Changes to a minibinder against a DUF6916 protein

The target is a DUF6916 domain-containing protein from Sphingomonadales, or possibly one domain of it.

Target sequence: MSDLTVDDFAVGEDYSVGAAEGLVLHLDLVQPLPQAVREGGGFRLEFVGPTAPVLPQAIYALSRDGEQRDIFLVPVARDARGVRYEAIFN

Starting minibinder sequence: SLEEKIEEIREIKGIEKERKEKIIKLLREAEEKYDKNPDFDINKQFEKIREEMYEIAAELAKKMPKAERQKIIRELYGAVSTAYFEMVDRR

A model of the two together, with the target as the first chain:
């Protein structure tokens, strides 16, 4: 299994969620994790999606530009602007 | 509920009991303080929990292959983040 890196993700871009037609997550943060043991460096991502539905924690197929990646997402916040999800690569 | 997630955390194999109990303590503190004071910085509390999970991942990396470590950490992170979301979403 190839390891994902920060280069696989583009801040400011939208990702389609597989099996959830019409559901789009906006990537608004990529943060390095210098303490992580991951080869090539650890990082975390924050995505923002609609206020509903709230996606439960799970692995989701996220797609951009015809490329799909399986990402373990967890919801971490919700307010009037949307639901925020986190993915950690450590 | 928080108690259900705490039990999930306690049942995770491969993580030292002391590490799990520290995370559980931080989760219980988060709930208590956030319930008493909506201005409590619950995000900062969960940063502390993430730091504990990073230390656990480092310890597991000394003992087992990446695939096994990732499976354990996903289980821990999933329980912790679900508990966190349930706390913040109640508002």
């Amino acid at each position: 299994m190839s390891d994902l890196t920060v280069d696989d993700f583009a801040v400011g871009e939208d990702y389609s969620v597989g099996a959830a037609e019409g559901l789009v997550l906006h990537l608004d943060l990529v943060q390095p994790l210098p303490q992580a043991v991951r080869e090539g460096g650890g990082f975390r991502l924050e995505f923002v999606g609609p206020t509903a539905p709230v996606l439960p924690q799970a692995i989701y197929a996220l797609s951009r530009d015809g490329e799909q990646r399986d990402i373990f997402l967890v919801p971490v916040a919700r307010d009037a602007r949307g639901v925020r999800y986190e993915a950690i690569f450590n | 509920s928080l108690e259900e997630k705490i039990e999930e955390i306690r049942e995770i194999k491969g993580i030292e009991k002391e590490r799990k109990e520290k995370i559980i303590k931080l989760l219980r503190e988060a709930e208590e303080k956030y319930d008493k004071n909506p201005d409590f910085d619950i995000n900062k509390q969960f940063e502390k929990i993430r730091e504990e999970m990073y230390e656990i991942a480092a310890e597991l990396a000394k003992k087992m292959p990446k695939a096994e470590r990732q499976k354990i950490i996903r289980e821990l992170y999933g329980a912790v983040s679900t508990a966190y979301f349930e706390m913040v979403d109640r508002r």

All the structures and binding effects described here are computed, and none has been measured.

The N37D variant is likely to bind the target about as well as the running best, which at this point is the starting design. Binder position 37 lies in a loop, and neither the amide nor the carboxylate makes a lasting contact with the target. The added charge has no partner there, and the change is not kept.

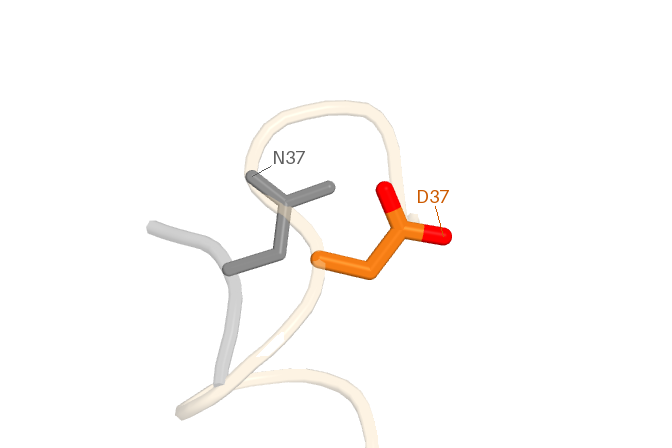
Binder change N37D, with the old side chain in gray and the new one in orange; target residues, blue in close-ups, are too distant to be drawn here. These views use one predicted model apiece and draw its polar contacts as dashes; the text follows the consensus of the predictions, so the two can differ.

P65S is predicted to leave binding level with the running best. This is another binder loop position, and it stays clear of the target as either proline or serine. Removing the proline ring should loosen the backbone locally, but the interface appears indifferent, so P65 stays.

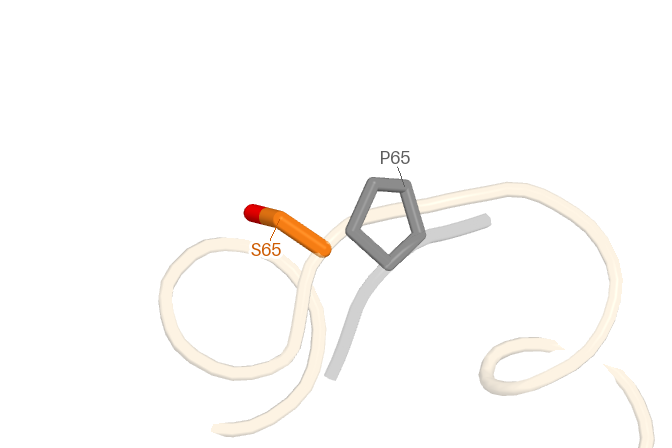
Binder change P65S, with no target residue near enough to be shown.

For binding to the target, A57M is predicted to be highly beneficial. In helix 3 of the binder, the alanine only grazes target V37 and N90, whereas the longer, flexible methionine packs against I88 on a target strand. The binder also settles into a different pose. Binder R50 gives up its salt bridge to target E86 and its contact with I88, leaves the like-charged target R44, and lies against target V76, hydrogen bonding to its backbone. Binder N43 gains a hydrogen bond to the backbone of target R78. Better hydrophobic coverage of I88 is a plausible source of the gain, though it cannot be separated from the rearrangement. This variant becomes the running best.

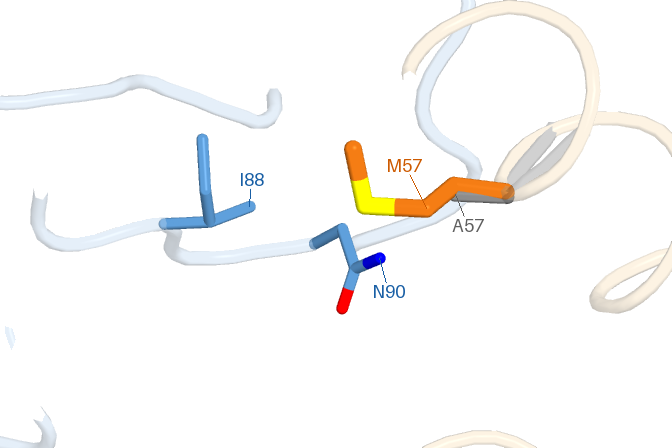
Binder change A57M beside target I88 and N90, with the old binder superimposed on the new pose.

For the Y84F variant, predicted binding deteriorates sharply. The tyrosine, in binder helix 4, rests against target V76 and A77 and hydrogen bonds to the backbone of R78. With phenylalanine, the binder can no longer be placed reliably on the target. Since only the hydroxyl is removed, its hydrogen bond is probably an important anchor. Y84 is retained.

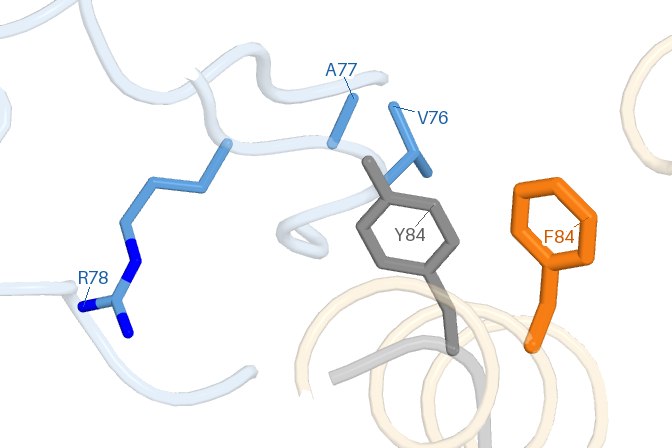
Binder change Y84F with target V76, A77 and R78.

Modelled binding after R50E moves downward relative to the running best. The arginine in binder helix 3 lies along target V76 and bonds to its backbone. Glutamate does neither, and it puts a negative charge near target E86. Binder Y54 also loses its packing against E86, and binder Y84 its packing against V76. Repulsion and the lost contacts probably both contribute, and the change is dropped.

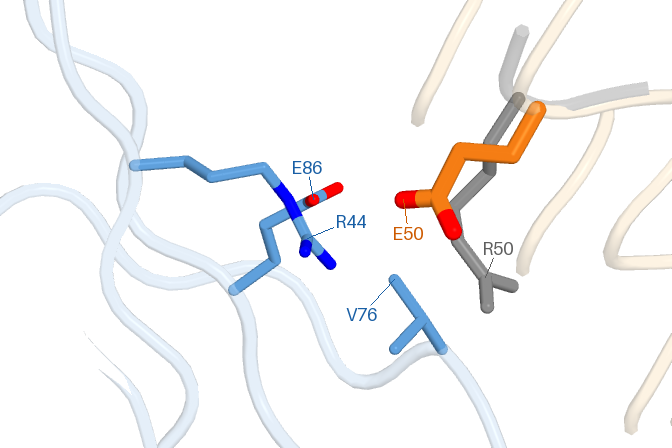
Binder change R50E with target R44, V76 and E86.

The F85L variant is expected to bind less avidly than the running best. From binder helix 4, the phenyl ring spans target V54, P75 and R78, while leucine reaches only V54. The hydrogen bonds from binder N43 to the target R78 backbone and from binder Y54 to target R44 disappear too. This patch seems to need the breadth of a ring as well as hydrophobicity, so F85 stays.

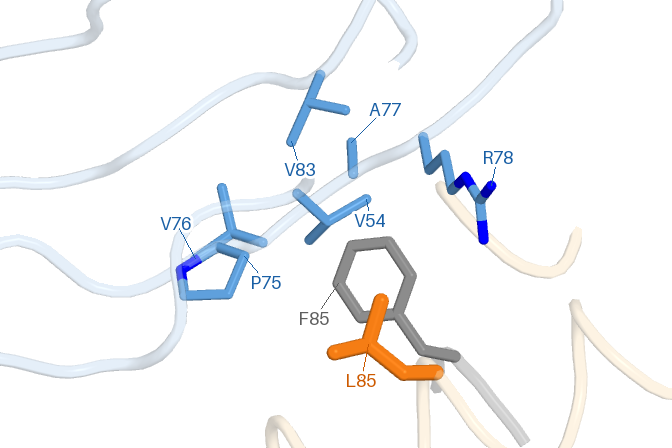
Binder change F85L among target V54, P75, V76, A77, R78 and V83.

R50L comes out as a large predicted regression from the running best. Leucine offers a nonpolar surface, but its side chain cannot replace the arginine's hydrogen bond to the target V76 backbone, and no dependable pose emerges. Taken with the glutamate result, this suggests that binder position 50 benefits from a long, positively charged hydrogen bond donor. The arginine is kept.

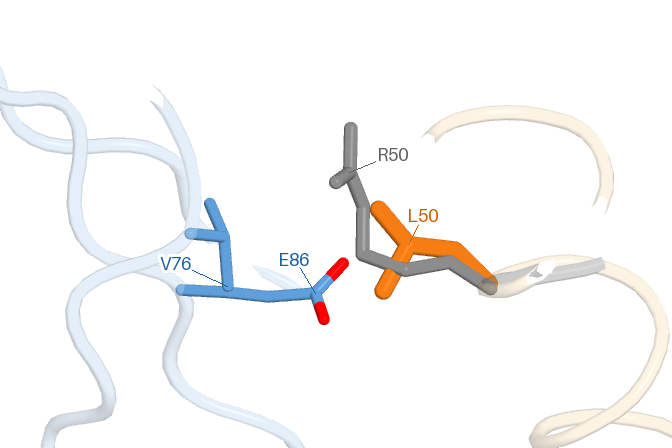
Binder change R50L near target V76 and E86, with the variant superimposed on the earlier design's pose.

For binding to the target, S81P is computed to be very harmful. The serine, in binder helix 4, hydrogen bonds to the backbone of target P75, and the proline variant has no well-defined position on the target. Besides removing that bond, proline lacks the backbone NH that a helix needs, so it may distort the segment carrying binder Y84 and F85. This change alone cannot distinguish the two effects, and it is discarded.

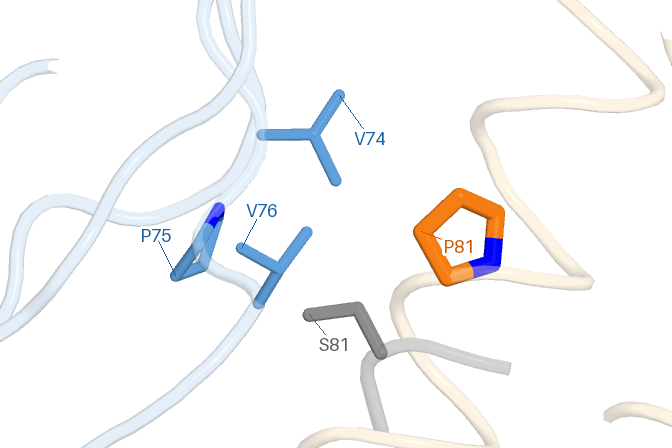
Binder change S81P with target V74, P75 and V76.

For the Y84R variant, binding is expected to deteriorate greatly. Arginine still touches target V76, but it loses the tyrosine's packing against A77 and its bond to the R78 backbone. The pose shifts: binder N43 lets go of target R78, binder R50 leaves target V76 for a salt bridge with E86 close to R44, and binder Y77 meets target F72. These new contacts apparently do not compensate. A flexible donor seems a poor substitute for a hydroxyl held on a rigid ring, and Y84 remains.

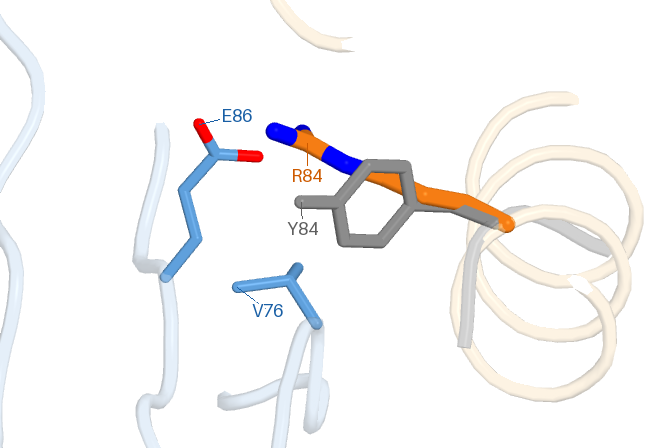
Binder change Y84R with target V76 and E86, the old binder overlaid on the new pose.

Predicted binding after A58S moves neither up nor down to any clear degree. Alanine and serine at this position in binder helix 3 both sit against Q35 in a target loop. The hydroxyl is accommodated but finds no steady hydrogen bond across the interface, so the running best keeps its alanine.

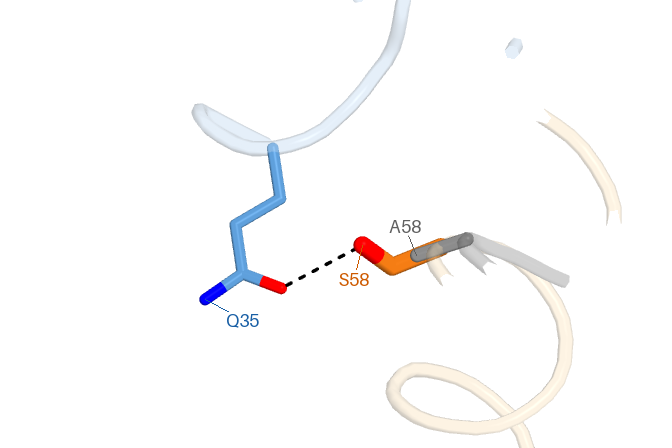
Binder change A58S next to target Q35.

The I73V variant is predicted to bind about as well as the running best. The isoleucine in binder helix 4 only brushes target N90, and the shorter valine makes no persistent contact. So marginal a touch appears to contribute little, and the change is not carried forward.

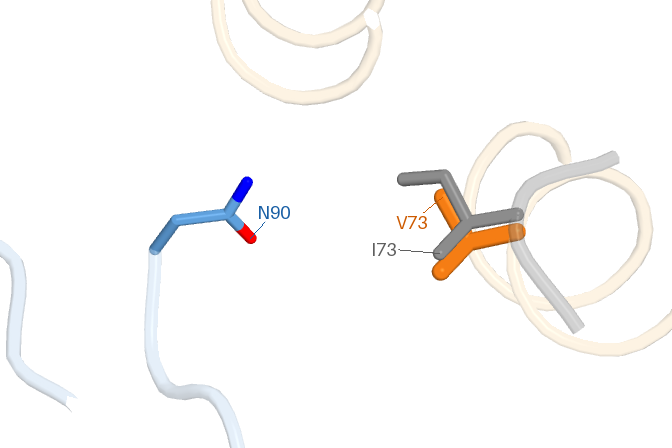
Binder change I73V near target N90.

A61R registers as a major regression from the running best in computed binding. The alanine in binder helix 3 fits against target V37. Arginine instead lies against target E39 and N90, hydrogen bonding to N90 and to the backbone of G40, and the pose moves. Binder Y54 picks up target P34, but binder N43 loses the target R78 backbone, and binder R50 trades target V76 for E86, near R44. The likely reading is that the bulky side chain makes its local contacts at the expense of the overall fit. A61 stays.

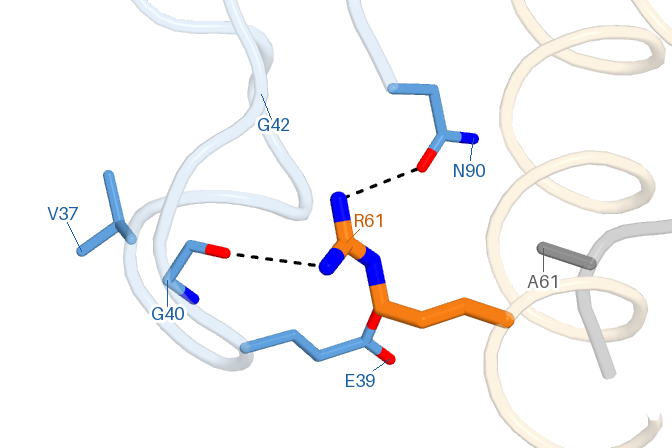
Binder change A61R among target V37, E39, G40, G42 and N90.

For binding to the target, M57L is predicted to be largely inconsequential. Leucine packs against target I88 as methionine does, which suggests that binder position 57 needs a nonpolar side chain with more reach than alanine and has no special use for sulfur. Methionine remains in the running best.

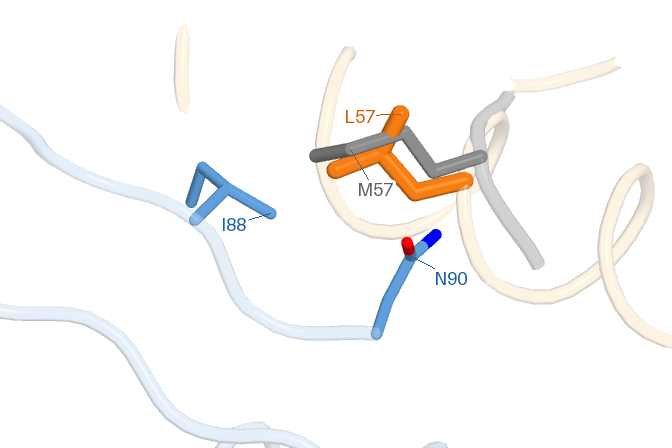
Binder change M57L with target I88 and N90.

For the Y84T variant, modelled binding deteriorates severely, and no trustworthy arrangement of the complex is found. Threonine has a hydroxyl, but it is probably too short to reach the target R78 backbone or to cover V76 and A77, and its branched side chain is less at home in a helix. Tyrosine is kept, since neither a ring alone nor another donor has replaced it.

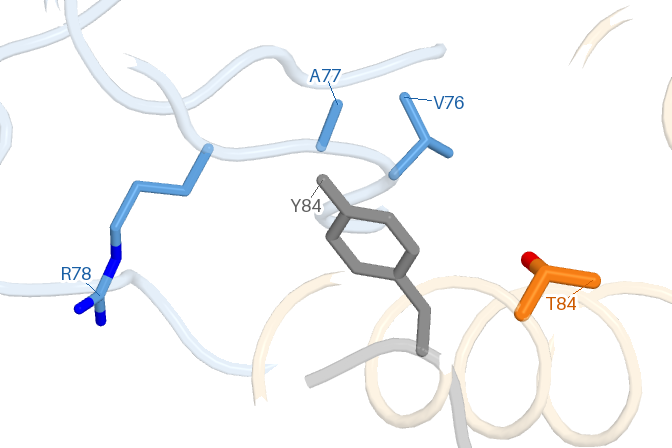
Binder change Y84T with target V76, A77 and R78.

Computed binding after Y54A moves steeply downward from the running best. This tyrosine in binder helix 3 packs against target L33, R44, E86 and I88, and hydrogen bonds to R44 and E86. It suits that mixed surface, offering a ring to the nonpolar atoms and a hydroxyl to the charged groups. Alanine offers neither, which probably explains why the variant cannot be positioned with confidence. The change is rejected.

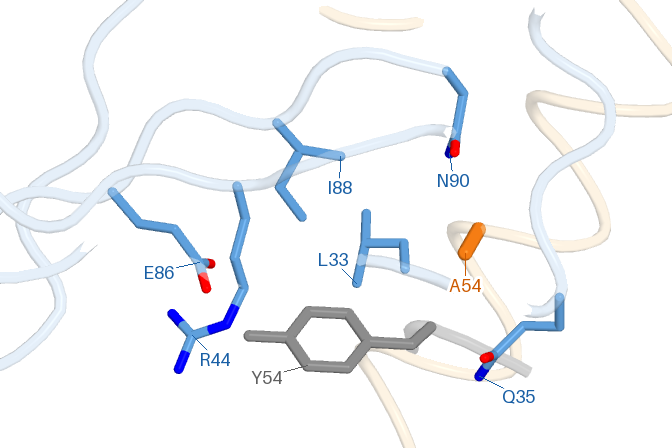
Binder change Y54A among target L33, Q35, R44, E86, I88 and N90.

The N43Y variant is expected to bind far less avidly than the running best. The small amide of N43, in binder helix 3, hydrogen bonds to the backbone of target R78. With tyrosine the binding mode becomes uncertain, so there are no new contacts to interpret. The ring may simply be too large for such a close approach to the target's main chain, and N43 is retained.

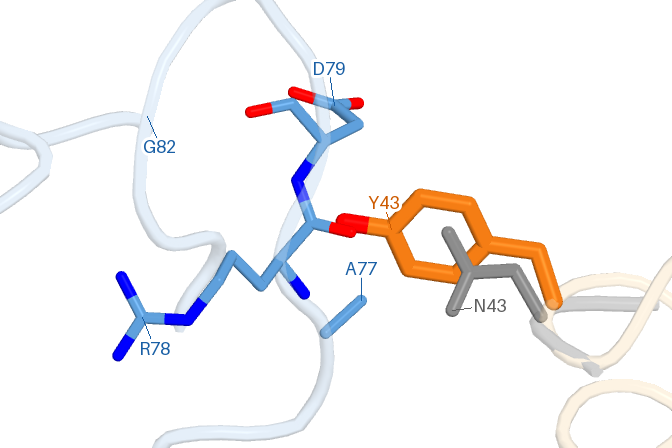
Binder change N43Y near target A77, R78, D79 and G82, with the variant overlaid on the earlier design's pose.

D89E amounts to no real change from the running best in predicted binding. The aspartate in binder helix 4 forms a salt bridge with target R78, whereas glutamate only skims that residue, and binder F85 also loses its contact with it. These interactions seem dispensable, perhaps because water competes well for the charged groups. The running best keeps D89.

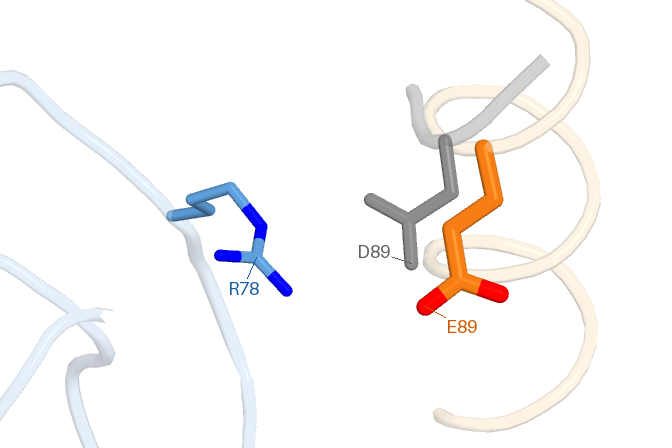
Binder change D89E beside target R78.

For binding to the target, N43W is predicted to be strongly harmful. Tryptophan packs against target V76 but forfeits the asparagine's bond to the R78 backbone. Binder R50 leaves V76 and pairs with target E86 near R44, binder Y54 loses its hydrogen bond to R44, and binder M57 gains contact with target N90. As with tyrosine, a large ring appears to be a poor exchange for a compact polar contact, and the change is set aside.

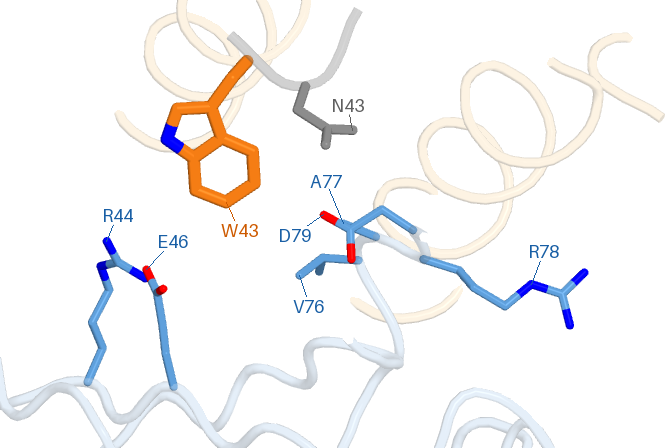
Binder change N43W with target R44, E46, V76, A77, R78 and D79.

For the S81F variant, predicted binding improves. The serine's hydrogen bond to the target P75 backbone is replaced by a ring lying across target V74 and V76, a natural match for these nonpolar strand residues. Binder R50 loses its bond to the V76 backbone but still packs against that residue, and it forms salt bridges with target E46 and E86 despite the nearby R44. The gain may come from both the new packing and these charge pairs. Because the serine's bond proves expendable, the proline result more likely reflects a disturbed helix. S81F is carried forward.

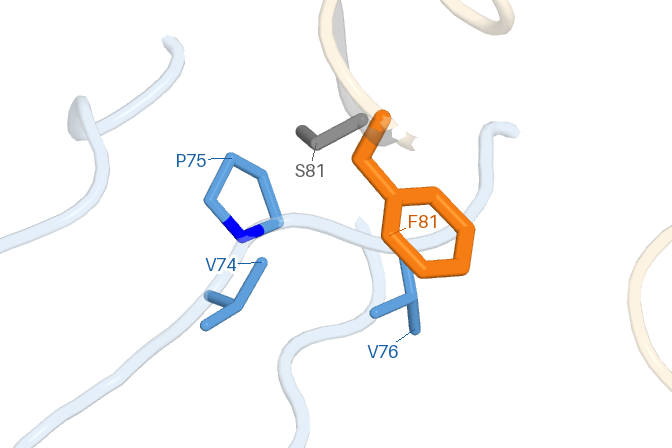
Binder change S81F with target V74, P75 and V76.

The best design overall combines A57M and S81F. It is predicted to bind far better than the starting design, and its interface is modelled with confidence.

Final minibinder sequence: SLEEKIEEIREIKGIEKERKEKIIKLLREAEEKYDKNPDFDINKQFEKIREEMYEIMAELAKKMPKAERQKIIRELYGAVFTAYFEMVDRR

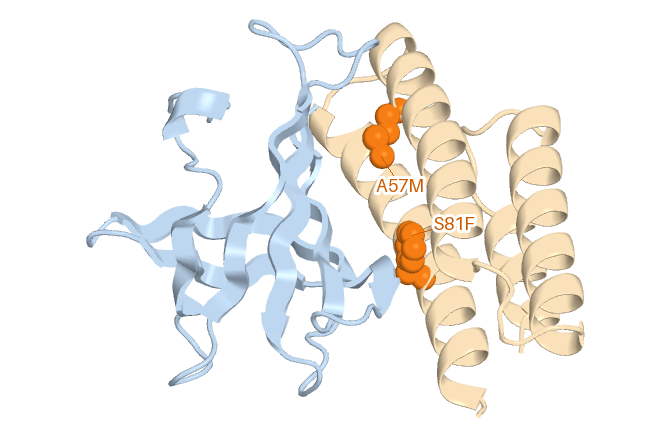
The whole final complex, with the target in pale blue, the binder in pale orange, and the side chains changed by A57M and S81F as orange spheres.

The predictions favor a binder whose helices 3 and 4 cover the nonpolar residues of the target's strands. That means methionine or leucine at binder position 57 to reach target I88, phenylalanine at 81 over target V74 and V76, and phenylalanine in preference to leucine at 85, against target V54 and P75. They also favor tyrosine where packing and hydrogen bonding go together: binder Y54 against target L33, R44, E86 and I88, and binder Y84 along target V76 and A77, bonded to the R78 backbone. The preferred polar side chains are a compact asparagine at binder position 43, also bonded to that backbone, and arginine at 50, which can engage either the target V76 backbone or the acidic E46 and E86. Binder R74, Y77 and G78 complete the interface around target Q57, F72, V74 and E86, though no variant tests them.

The changes to avoid, on these predictions, are large rings at binder position 43, an acidic or purely nonpolar residue at 50, truncation at 54, a bulky residue such as arginine at 61, proline at 81, and replacement of the tyrosine at 84. The modest changes tried at binder positions 37, 58, 65, 73 and 89 make little difference. Both computed gains come from replacing a small side chain with a larger hydrophobic one that reaches a nonpolar patch on the target's strands.